# Supplementary Note: Sequential edits to a minibinder against the probable GTP-binding protein EngB (Parcubacteria group)

The target was the probable GTP-binding protein EngB from Parcubacteria group, and the binder was a 63-residue minibinder. The structures and binding outcomes described here all came from a structure prediction model; none was measured.

Target sequence: MNVTYVKSLTKIEDIPVSHKPQVAFVGRSNVGKSTLINHLAHQKNLARVSSEPGRTQTINLFDVDKKLVLVDLPGYGYAKTSKEKREAFSEMLNDYLALSKQLKLVFLIIDARIGPTDLDRNMLDDLAHSDLEIVMILNKVDKLNQSELAKLKSTLACEYPGMELIPHSSVTNKGRNEILQAMKKIE
Starting binder sequence: LTRREREALRKIAAFGRKYADFFRRRELSPDEIIEALRRRFRREFPDEELERALEVYRRRLAR

Predicted starting complex, target first:
């Protein structure tokens, strides 16, 4: 898998015109999204994250094997995030969902130790779309035992019937192939 | 138009202004623009109010 940085944007209207399908990654700040993206690509410094309050959040675009575009959306729910910033992120996401015909798949990343937060549930509600595939990545599962992981999966299956769940760890390499297979299907 | 239909139209028009360059660069037809607007606002307004506002906005696009 060859992943190359294309550009960073502050506005979705600046996404380059392309016929390539898009896959988006979204999750709460500090959920491990940048680490996951770097792990998928086998590259240490491909995706970076700023956790500092007040820093400009960007949409980062990567080319994957010249076949699809990986869209790294800004993290949500940083502890010092104002109501205005949360509303601006929701507006940006809804605009992107309405305008991007090429968006085929969204990975929502949650921290498996915590499970879905209210902000994660709100994000799932915003992502509801008849033509959009949503896959939930249960990140950092190396920190759970088998019983805890099974309980998390059972809870999520009750709350979100039919949702595809991929347990993942950048430490153990669990779930990497399943994520790549999901991406390959939208090609 | 009702008060709620006018509010829907105001939001539709604001979205259209915000993304006018996007529509132009992507060469979207009026039908494609209306469909994007429908996708954007169908969860915010009842279908009848939204479709009425979209009908008005479409006429503005045709001018």
């Amino acid at each position: 898998m060859n992943v190359t940085y294309v550009k960073s944007l502050t506005k979705i209207e600046d996404i380059p015109v392309s016929h390539k399908p898009q896959v988006a990654f979204v999750g709460r700040s500090n959920v491990g999204k940048s680490t996951l993206i770097n792990h998928l690509a086998h590259q240490k410094n491909l995706a970076r994250v700023s956790s500092e309050p007040g820093r400009t959040q960007t949409i980062n675009l990567f080319d994957v094997d010249k076949k699809l575009v990986l869209v790294d959306l800004p993290g949500y729910g940083y502890a010092k995030t104002s109501k205005e910033k949360r509303e601006a992120f929701s507006e940006m996401l809804n605009d992107y969902l309405a305008l991007s015909k090429q968006l085929k798949l969204v990975f929502l990343i949650i921290d498996a130790r915590i499970g879905p937060t209210d902000l994660d549930r709100n994000m799932l509600d915003d992502l509801a779309h008849s033509d959009l595939e949503i896959v939930m990545i249960l990140n950092k599962v190396d920190k759970l035992n088998q019983s805890e992981l099974a309980k998390l999966k059972s809870t999520l299956a009750c709350e979100y019937p039919g949702m595809e769940l991929i347990p993942h760890s950048s430490v153990t390499n669990k779930g990497r192939n399943e994520i790549l297979q999901a991406m390959k299907k939208i090609e | 138009l009702t008060r709620r239909e006018r509010e829907a139209l105001r939001k539709i028009a604001a979205f259209g202004r915000k993304y006018a360059d996007f529509f132009r660069r992507r060469e979207l037809s009026p039908d494609e623009i209306i469909e994007a607007l429908r996708r954007r606002f169908r969860r915010e307004f009842p279908d009848e109010e939204l479709e009425r506002a979209l009908e008005v906005y479409r006429r503005r696009l045709a001018r």

The modelled site on the target combined helix residues (I12, E13, E91, N94, D95, L97, A98, L99, H129) with loop residues (I15, V17, S100, K101, S130, D131). It therefore offered a greasy patch around I12, A98 and L99, acidic groups at E13, E91, D95 and D131, and a positive charge at K101.

The binder approached with two helices. From helix 1, F15, Y19, F22 and F23 lay against target L99, with Y19 also reaching I12, E13 and D95. Binder K18 formed a salt bridge with target D95, while R25 and R26 hydrogen-bonded to the backbone of target E13 and I15. From helix 2, binder E32 paired with target K101, R39 hydrogen-bonded to the backbone of target A98, and R40 paired with target D95 while covering N94 and A98.

Each candidate was built on the parent sequence, meaning the best design up to that point, and was compared with it.

## 1. Candidate F22Y + R63Q

What F22Y + R63Q was predicted to do to binding was strengthen it, by a plain margin. In helix 1, binder F22 had rested against target E13 and L99. Y22 kept both contacts and added a hydrogen bond to the backbone of L99. Position 63, in a terminal loop, had no lasting contact with the target before or after. The gain plausibly reflected a hydroxyl added to a ring that already fitted, although the pair was not separated. Both edits were carried into the parent sequence.

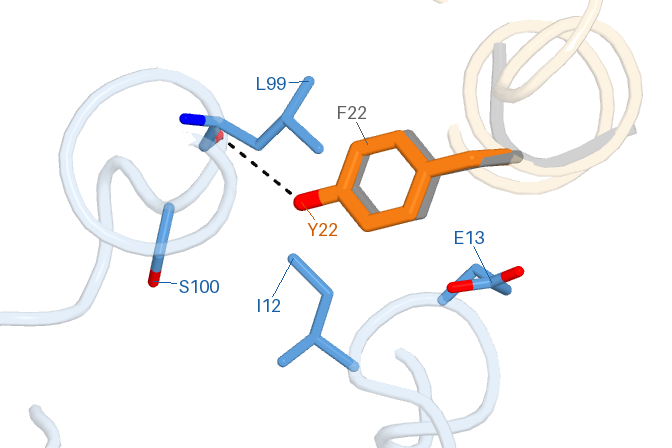
Close-up of F22Y on the binder, with target residues I12, E13, L99 and S100; the old side chain is gray, the new one orange and the target blue. The close-ups each come from a single predicted structure, whose polar contacts are dashed; some don't hold up in repeat predictions, and the text doesn't count them.

## 2. Candidate Y19N

Once the Y19N variant was adopted, the binder was predicted to bind the target far more loosely. Binder Y19, in the middle of helix 1, had touched target I12, E13, D95 and L99 and hydrogen-bonded to D95. For N19 the model gave no placement reliable enough to compare contacts. Asparagine is small and polar, so the likely cost was the loss of a broad aromatic surface over the greasy part of the site. The parent sequence was unchanged.

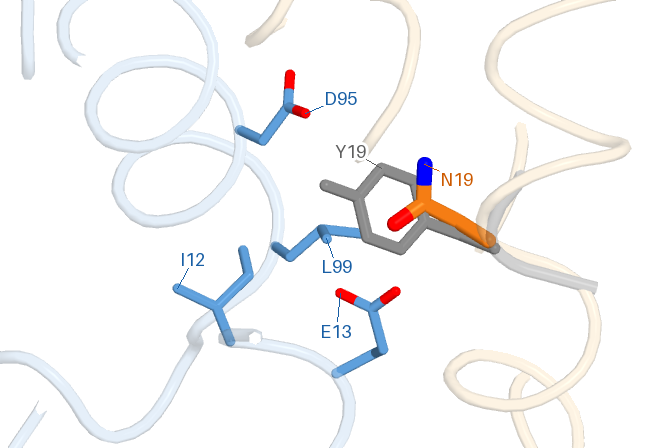
Close-up of Y19N, with the variant laid onto the earlier design's pose, and target residues I12, E13, D95 and L99.

## 3. Candidate Y22A + R43E

Entry Y22A + R43E — predicted effect: strongly unfavorable for binding. Binder Y22 had covered target E13 and L99 and hydrogen-bonded to the backbone of L99. In helix 2, binder R43 had lain against target D126 and H129, with a salt bridge to D126. The variant's pose was too uncertain for its contacts to be read. Alanine removes the ring, and glutamate places a negative charge near an acidic residue; either could have done the harm, and the candidate did not show which. Neither edit was kept.

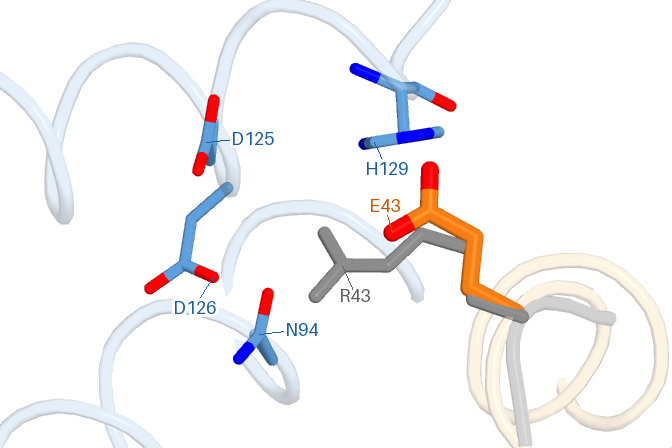
Close-up of R43E, with the variant laid onto the earlier design's pose, and target residues N94, D125, D126 and H129.

## 4. Candidate E32R + R43K

What E32R + R43K was predicted to do to binding was weaken it severely. Binder E32, in helix 2, had formed a salt bridge with target K101, and R43 had paired with target D126 and touched H129. The model did not settle on a dependable pose for the new side chains. E32R reversed a charge facing a positive residue, which is a plausible source of repulsion, whereas R43K preserved its charge. Still, the two edits were tested only together, so the blame could not be assigned. The parent sequence stood.

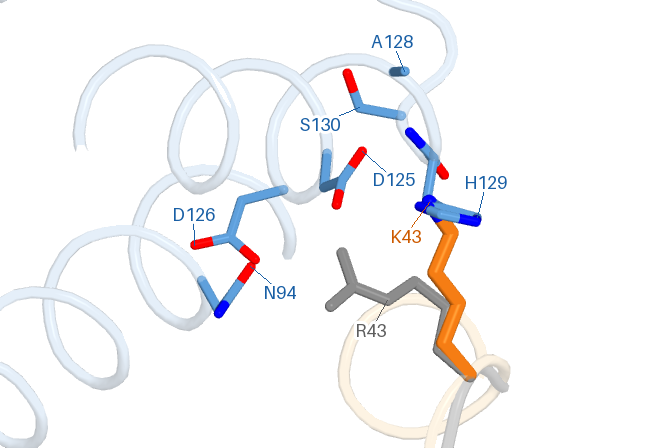
Close-up of R43K, with the variant laid onto the earlier design's pose, and target residues N94, D125, D126, A128, H129 and S130.

## 5. Candidate R39I

Once the R39I variant was adopted, the binder was predicted to bind the target about as before. Binder R39, in helix 2, had touched target A98 and hydrogen-bonded to its backbone. I39 kept the contact with A98 but lost the hydrogen bond. A nonpolar side chain suits a neighbour such as alanine, which may have offset the lost polar contact. With no predicted gain, the edit was not carried forward, and R39 remained.

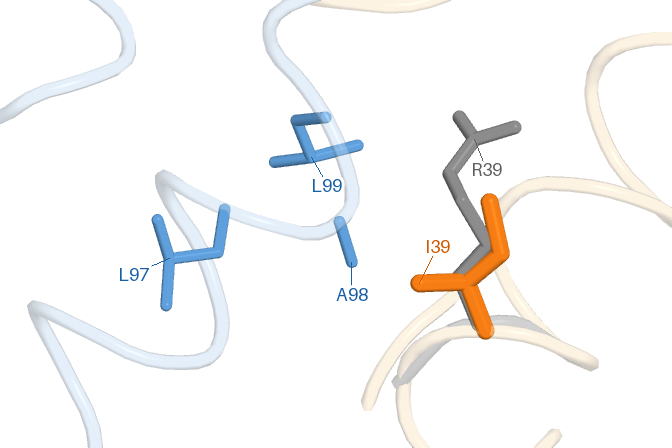
Close-up of R39I on the binder, with target residues L97, A98 and L99.

## 6. Candidate E32A

Entry E32A — predicted effect: roughly neutral for binding. Binder E32 had formed a salt bridge with target K101, and A32 made no lasting contact with the target at all. The salt bridge thus appeared to contribute little, perhaps because a charged pair beside a loop can stay largely exposed to water. This tested the loss of the negative charge, not its replacement by a positive one. E32 stayed in the parent sequence.

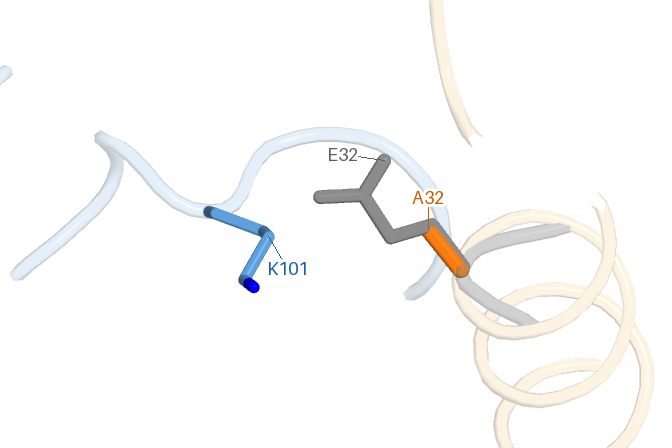
Close-up of E32A on the binder, with target residue K101.

## 7. Candidate Y19L + Y22R

What Y19L + Y22R was predicted to do to binding was weaken it by a large margin. Both positions lie in helix 1. Binder Y19 had spanned target I12, E13, D95 and L99 with a hydrogen bond to D95, and Y22 had covered E13 and L99 with a hydrogen bond to the L99 backbone. No trustworthy arrangement emerged for L19 or R22. Leucine is greasy but has neither ring nor hydroxyl, and arginine replaces an aromatic surface with a charged chain. Losing two tyrosines at once probably hurt, but their shares remained unknown. Both tyrosines were retained.

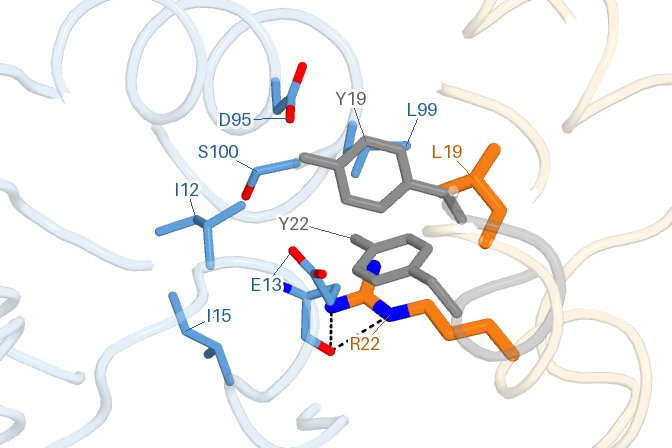
Close-up of Y19L and Y22R on the binder, with target residues I12, E13, I15, D95, L99 and S100.

## 8. Candidate R43H + P46S

Once the R43H + P46S variant was adopted, the binder was predicted to bind the target more tightly, by a plain margin. Binder R43 had paired with target D126 and lain against H129. H43 gave up the contacts with D126, stayed against H129 and hydrogen-bonded to its backbone. Position 46, in a loop, had no steady contact in either version. A flatter aromatic side chain beside target H129 may have served better than a long charged one, though P46S could have contributed indirectly. Both edits entered the parent sequence.

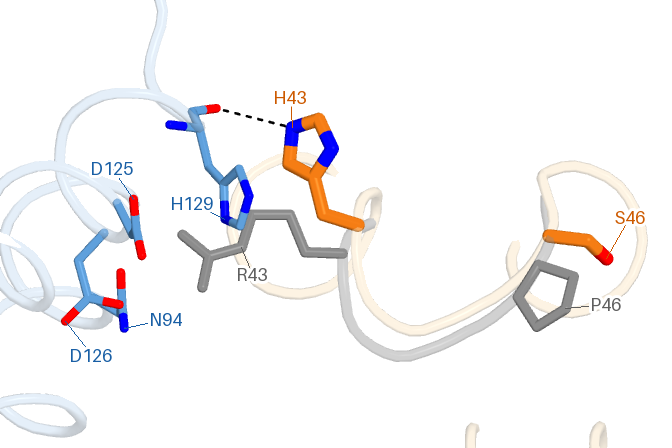
Close-up of R43H and P46S on the binder, with target residues N94, D125, D126 and H129.

## 9. Candidate R42K + H43L

Entry R42K + H43L — predicted effect: unfavorable for binding. In helix 2, binder R42 had hydrogen-bonded to the backbone of target H129 and formed a salt bridge with D131. K42 kept the former and lost the latter. L43 still lay against target H129 but could no longer hydrogen-bond to its backbone. The shared theme was a loss of polar contacts at the H129 end of the site, which may explain the decline without dividing it between the edits. The parent sequence kept R42 and H43.

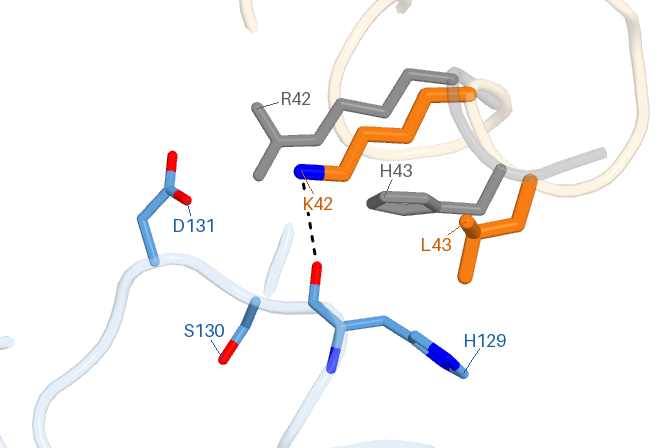
Close-up of R42K and H43L on the binder, with target residues H129, S130 and D131.

## 10. Candidate Y22I + R26Y

What Y22I + R26Y was predicted to do to binding was weaken it. I22 still touched target E13 and L99 but lost the hydrogen bond to the L99 backbone. Y26, further along helix 1, reproduced the contacts of R26: a hydrogen bond to the backbone of target I15 and packing against V17. The visible loss was therefore at position 22, where isoleucine lacks both the ring and the hydroxyl. R26Y also removed a positive charge, however, so its share could not be excluded. Neither edit was adopted.

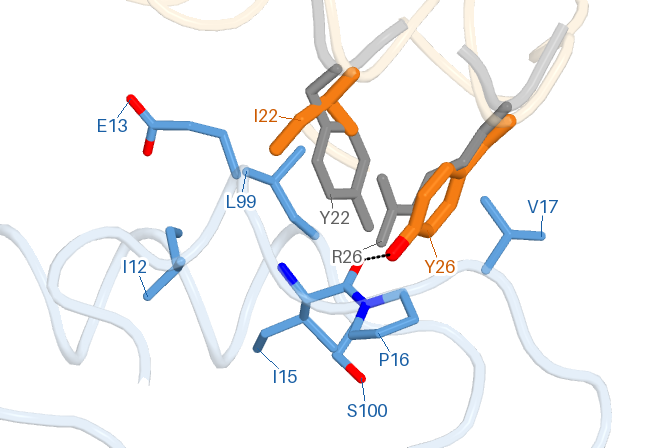
Close-up of Y22I and R26Y on the binder, with target residues I12, E13, I15, P16, V17, L99 and S100.

## 11. Candidate Y19H

Once the Y19H variant was adopted, the binder was predicted to bind the target far more loosely. H19 retained contact with target E13, D95 and L99 and hydrogen-bonded to both E13 and D95, one more such partner than Y19 had. What disappeared was the contact with target I12. Histidine's ring is smaller and more polar than tyrosine's, so reduced greasy coverage is a reasonable inference, and extra hydrogen bonding did not compensate. Y19 remained in place.

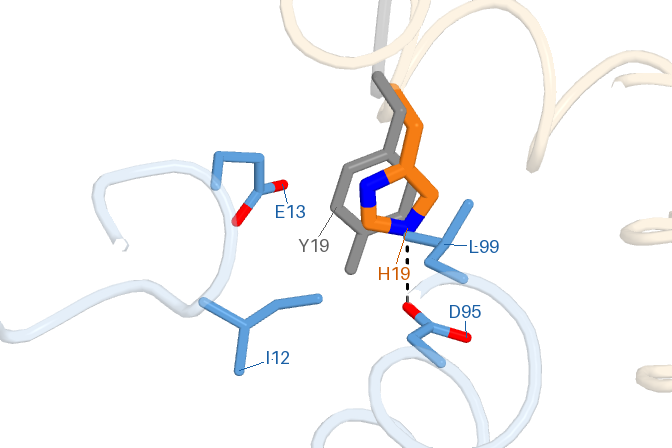
Close-up of Y19H on the binder, with target residues I12, E13, D95 and L99.

## 12. Candidate R40Q

Entry R40Q — predicted effect: strongly unfavorable for binding. Binder R40, in helix 2, had formed a salt bridge with target D95 and covered N94 and A98. The position of Q40 could not be modelled with confidence. Glutamine is polar but uncharged and shorter than arginine, so it cannot replace the charge pairing with D95, the probable reason for the decline. The parent sequence kept R40.

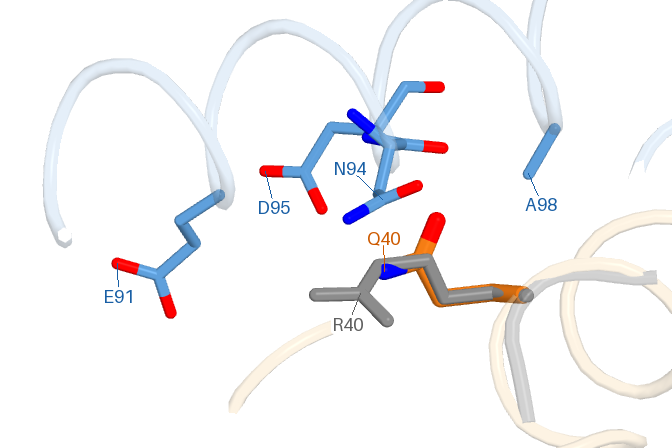
Close-up of R40Q, with the variant laid onto the earlier design's pose, and target residues E91, N94, D95 and A98.

## 13. Candidate L28D

What L28D was predicted to do to binding was strengthen it, by a plain margin. Binder L28, in the loop between the helices, had made no steady contact with the target; D28 formed a salt bridge with K101. Nearby, binder R26 moved its hydrogen bond from the backbone of target I15 to that of L99 and came close to K101, a like charge. Y22 lost its own hydrogen bond to the L99 backbone. A negative charge facing K101 is the likeliest source of the gain, and it may also have eased the crowding of positive charges. D28 joined the parent sequence.

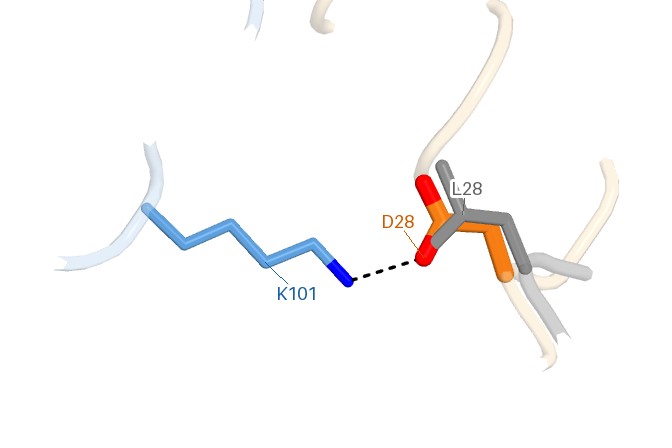
Close-up of L28D on the binder, with target residue K101.

## 14. Candidate Y19T

Once the Y19T variant was adopted, the binder was predicted to bind the target far more loosely. Y19 had still been touching target I12, E13, D95 and L99, with its hydrogen bond to D95. T19 yielded no pose firm enough to interpret. Threonine keeps a hydroxyl but has no ring, which suggests that the hydroxyl alone was not sufficient here. Y19 was kept.

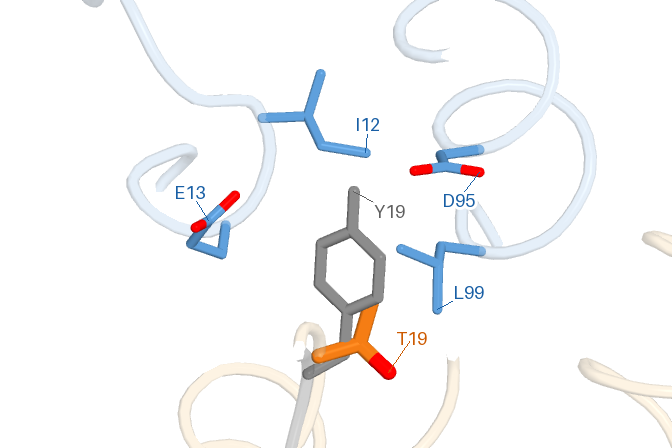
Close-up of Y19T, with the variant laid onto the earlier design's pose, and target residues I12, E13, D95 and L99.

## 15. Candidate A36L + R39L

Entry A36L + R39L — predicted effect: unfavorable for binding. Binder A36, in helix 2, had only grazed target A98 and L99, while L36 settled against L99. L39 lost every steady contact, including the hydrogen bond R39 had made to the A98 backbone. Elsewhere, binder Y22 gave up its packing on target L99 and hydrogen-bonded to the backbone of I15 instead. The bulkier L36 may have displaced its neighbours, but the pair was not separated. Neither leucine was carried forward.

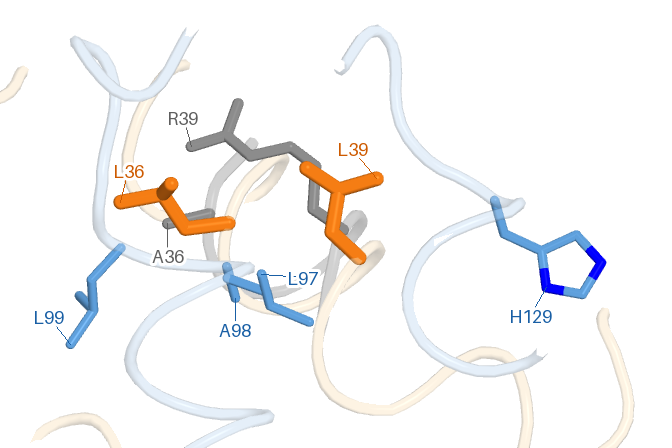
Close-up of A36L and R39L on the binder, with target residues L97, A98, L99 and H129.

## 16. Candidate R40L

What R40L was predicted to do to binding was weaken it by a large margin. L40 preserved the packing on target N94 and A98 but lost the salt bridge to D95. Binder K18 gained a salt bridge with target E91, which did not make up the difference. Because the packing survived, the missing positive charge is the best-supported explanation. R40 stayed in the parent sequence.

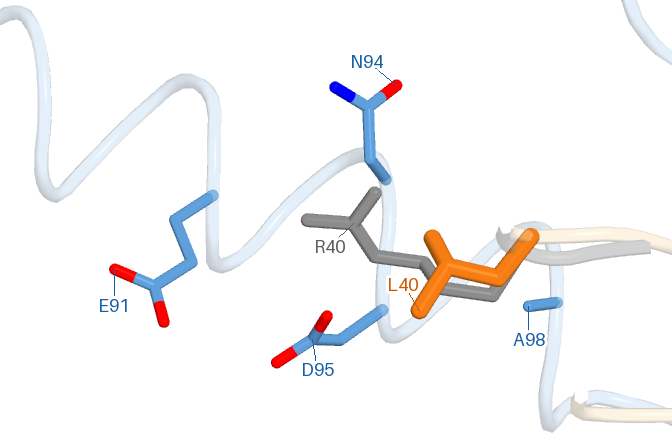
Close-up of R40L on the binder, with target residues E91, N94, D95 and A98.

## 17. Candidate R26K + E32K

Once the R26K + E32K variant was adopted, the binder was predicted to bind the target far more loosely. Binder R26 had touched target V17 and hydrogen-bonded to the L99 backbone, close to K101, and E32 had paired with K101. The model offered no secure pose for either lysine. E32K placed a positive charge where a negative one had faced K101, so repulsion is plausible, but R26K was changed at the same time. The parent sequence was left as it was.

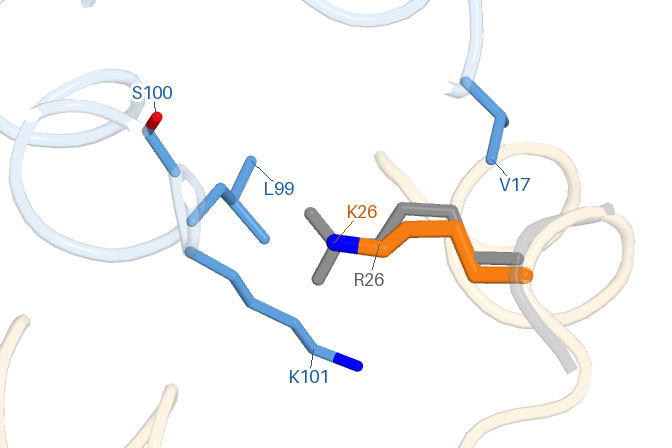
Close-up of R26K, with the variant laid onto the earlier design's pose, and target residues V17, L99, S100 and K101.

## Final design

The best design overall was the parent sequence established by L28D, which also carried F22Y, R63Q, R43H and P46S. It was predicted to bind far better than the starting design, and its modelled interface was confident.

Final binder sequence: LTRREREALRKIAAFGRKYADYFRRREDSPDEIIEALRRRFRHEFSDEELERALEVYRRRLAQ

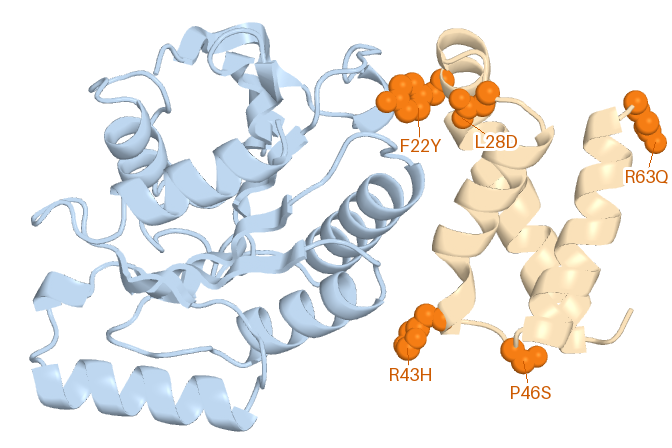
The whole final complex, with the target in pale blue, the binder in pale orange and the side chains that differ from the start shown as orange spheres.

## What this target wants from a binder

The predictions favored a large aromatic residue at binder position 19, set against target I12, E13, D95 and L99. Tyrosine was the only residue that served there: asparagine, histidine and threonine each failed badly alone, as did leucine when paired with Y22R. Position 22 also appeared to favor an aromatic ring over target E13 and L99, though its replacements by alanine, arginine and isoleucine were all tested alongside other edits. The hydrogen bond from Y22 to the L99 backbone seemed dispensable, since it was absent from the final design.

At position 40, the predictions favored arginine facing target D95. Neither a neutral polar chain nor a greasy one was an adequate substitute, even when packing was preserved.

Near target K101, a negative charge at position 28 helped. At position 32, losing the negative charge was tolerated, while both candidates that introduced a positive one fared much worse, each with a second edit present. Adding positive charge close to K101 is therefore best avoided.

Position 39 tolerated isoleucine, so its arginine was not essential; leucine was tried there only with A36L. At position 43, histidine beside target H129 was part of a favorable pair, whereas glutamate, lysine and leucine appeared only in unfavorable ones. Keeping R42, which reaches the H129 backbone and D131, is prudent but was not tested alone. Binder F15, K18, F23 and R25 also lined the modelled interface, but none was edited, so their importance remains open.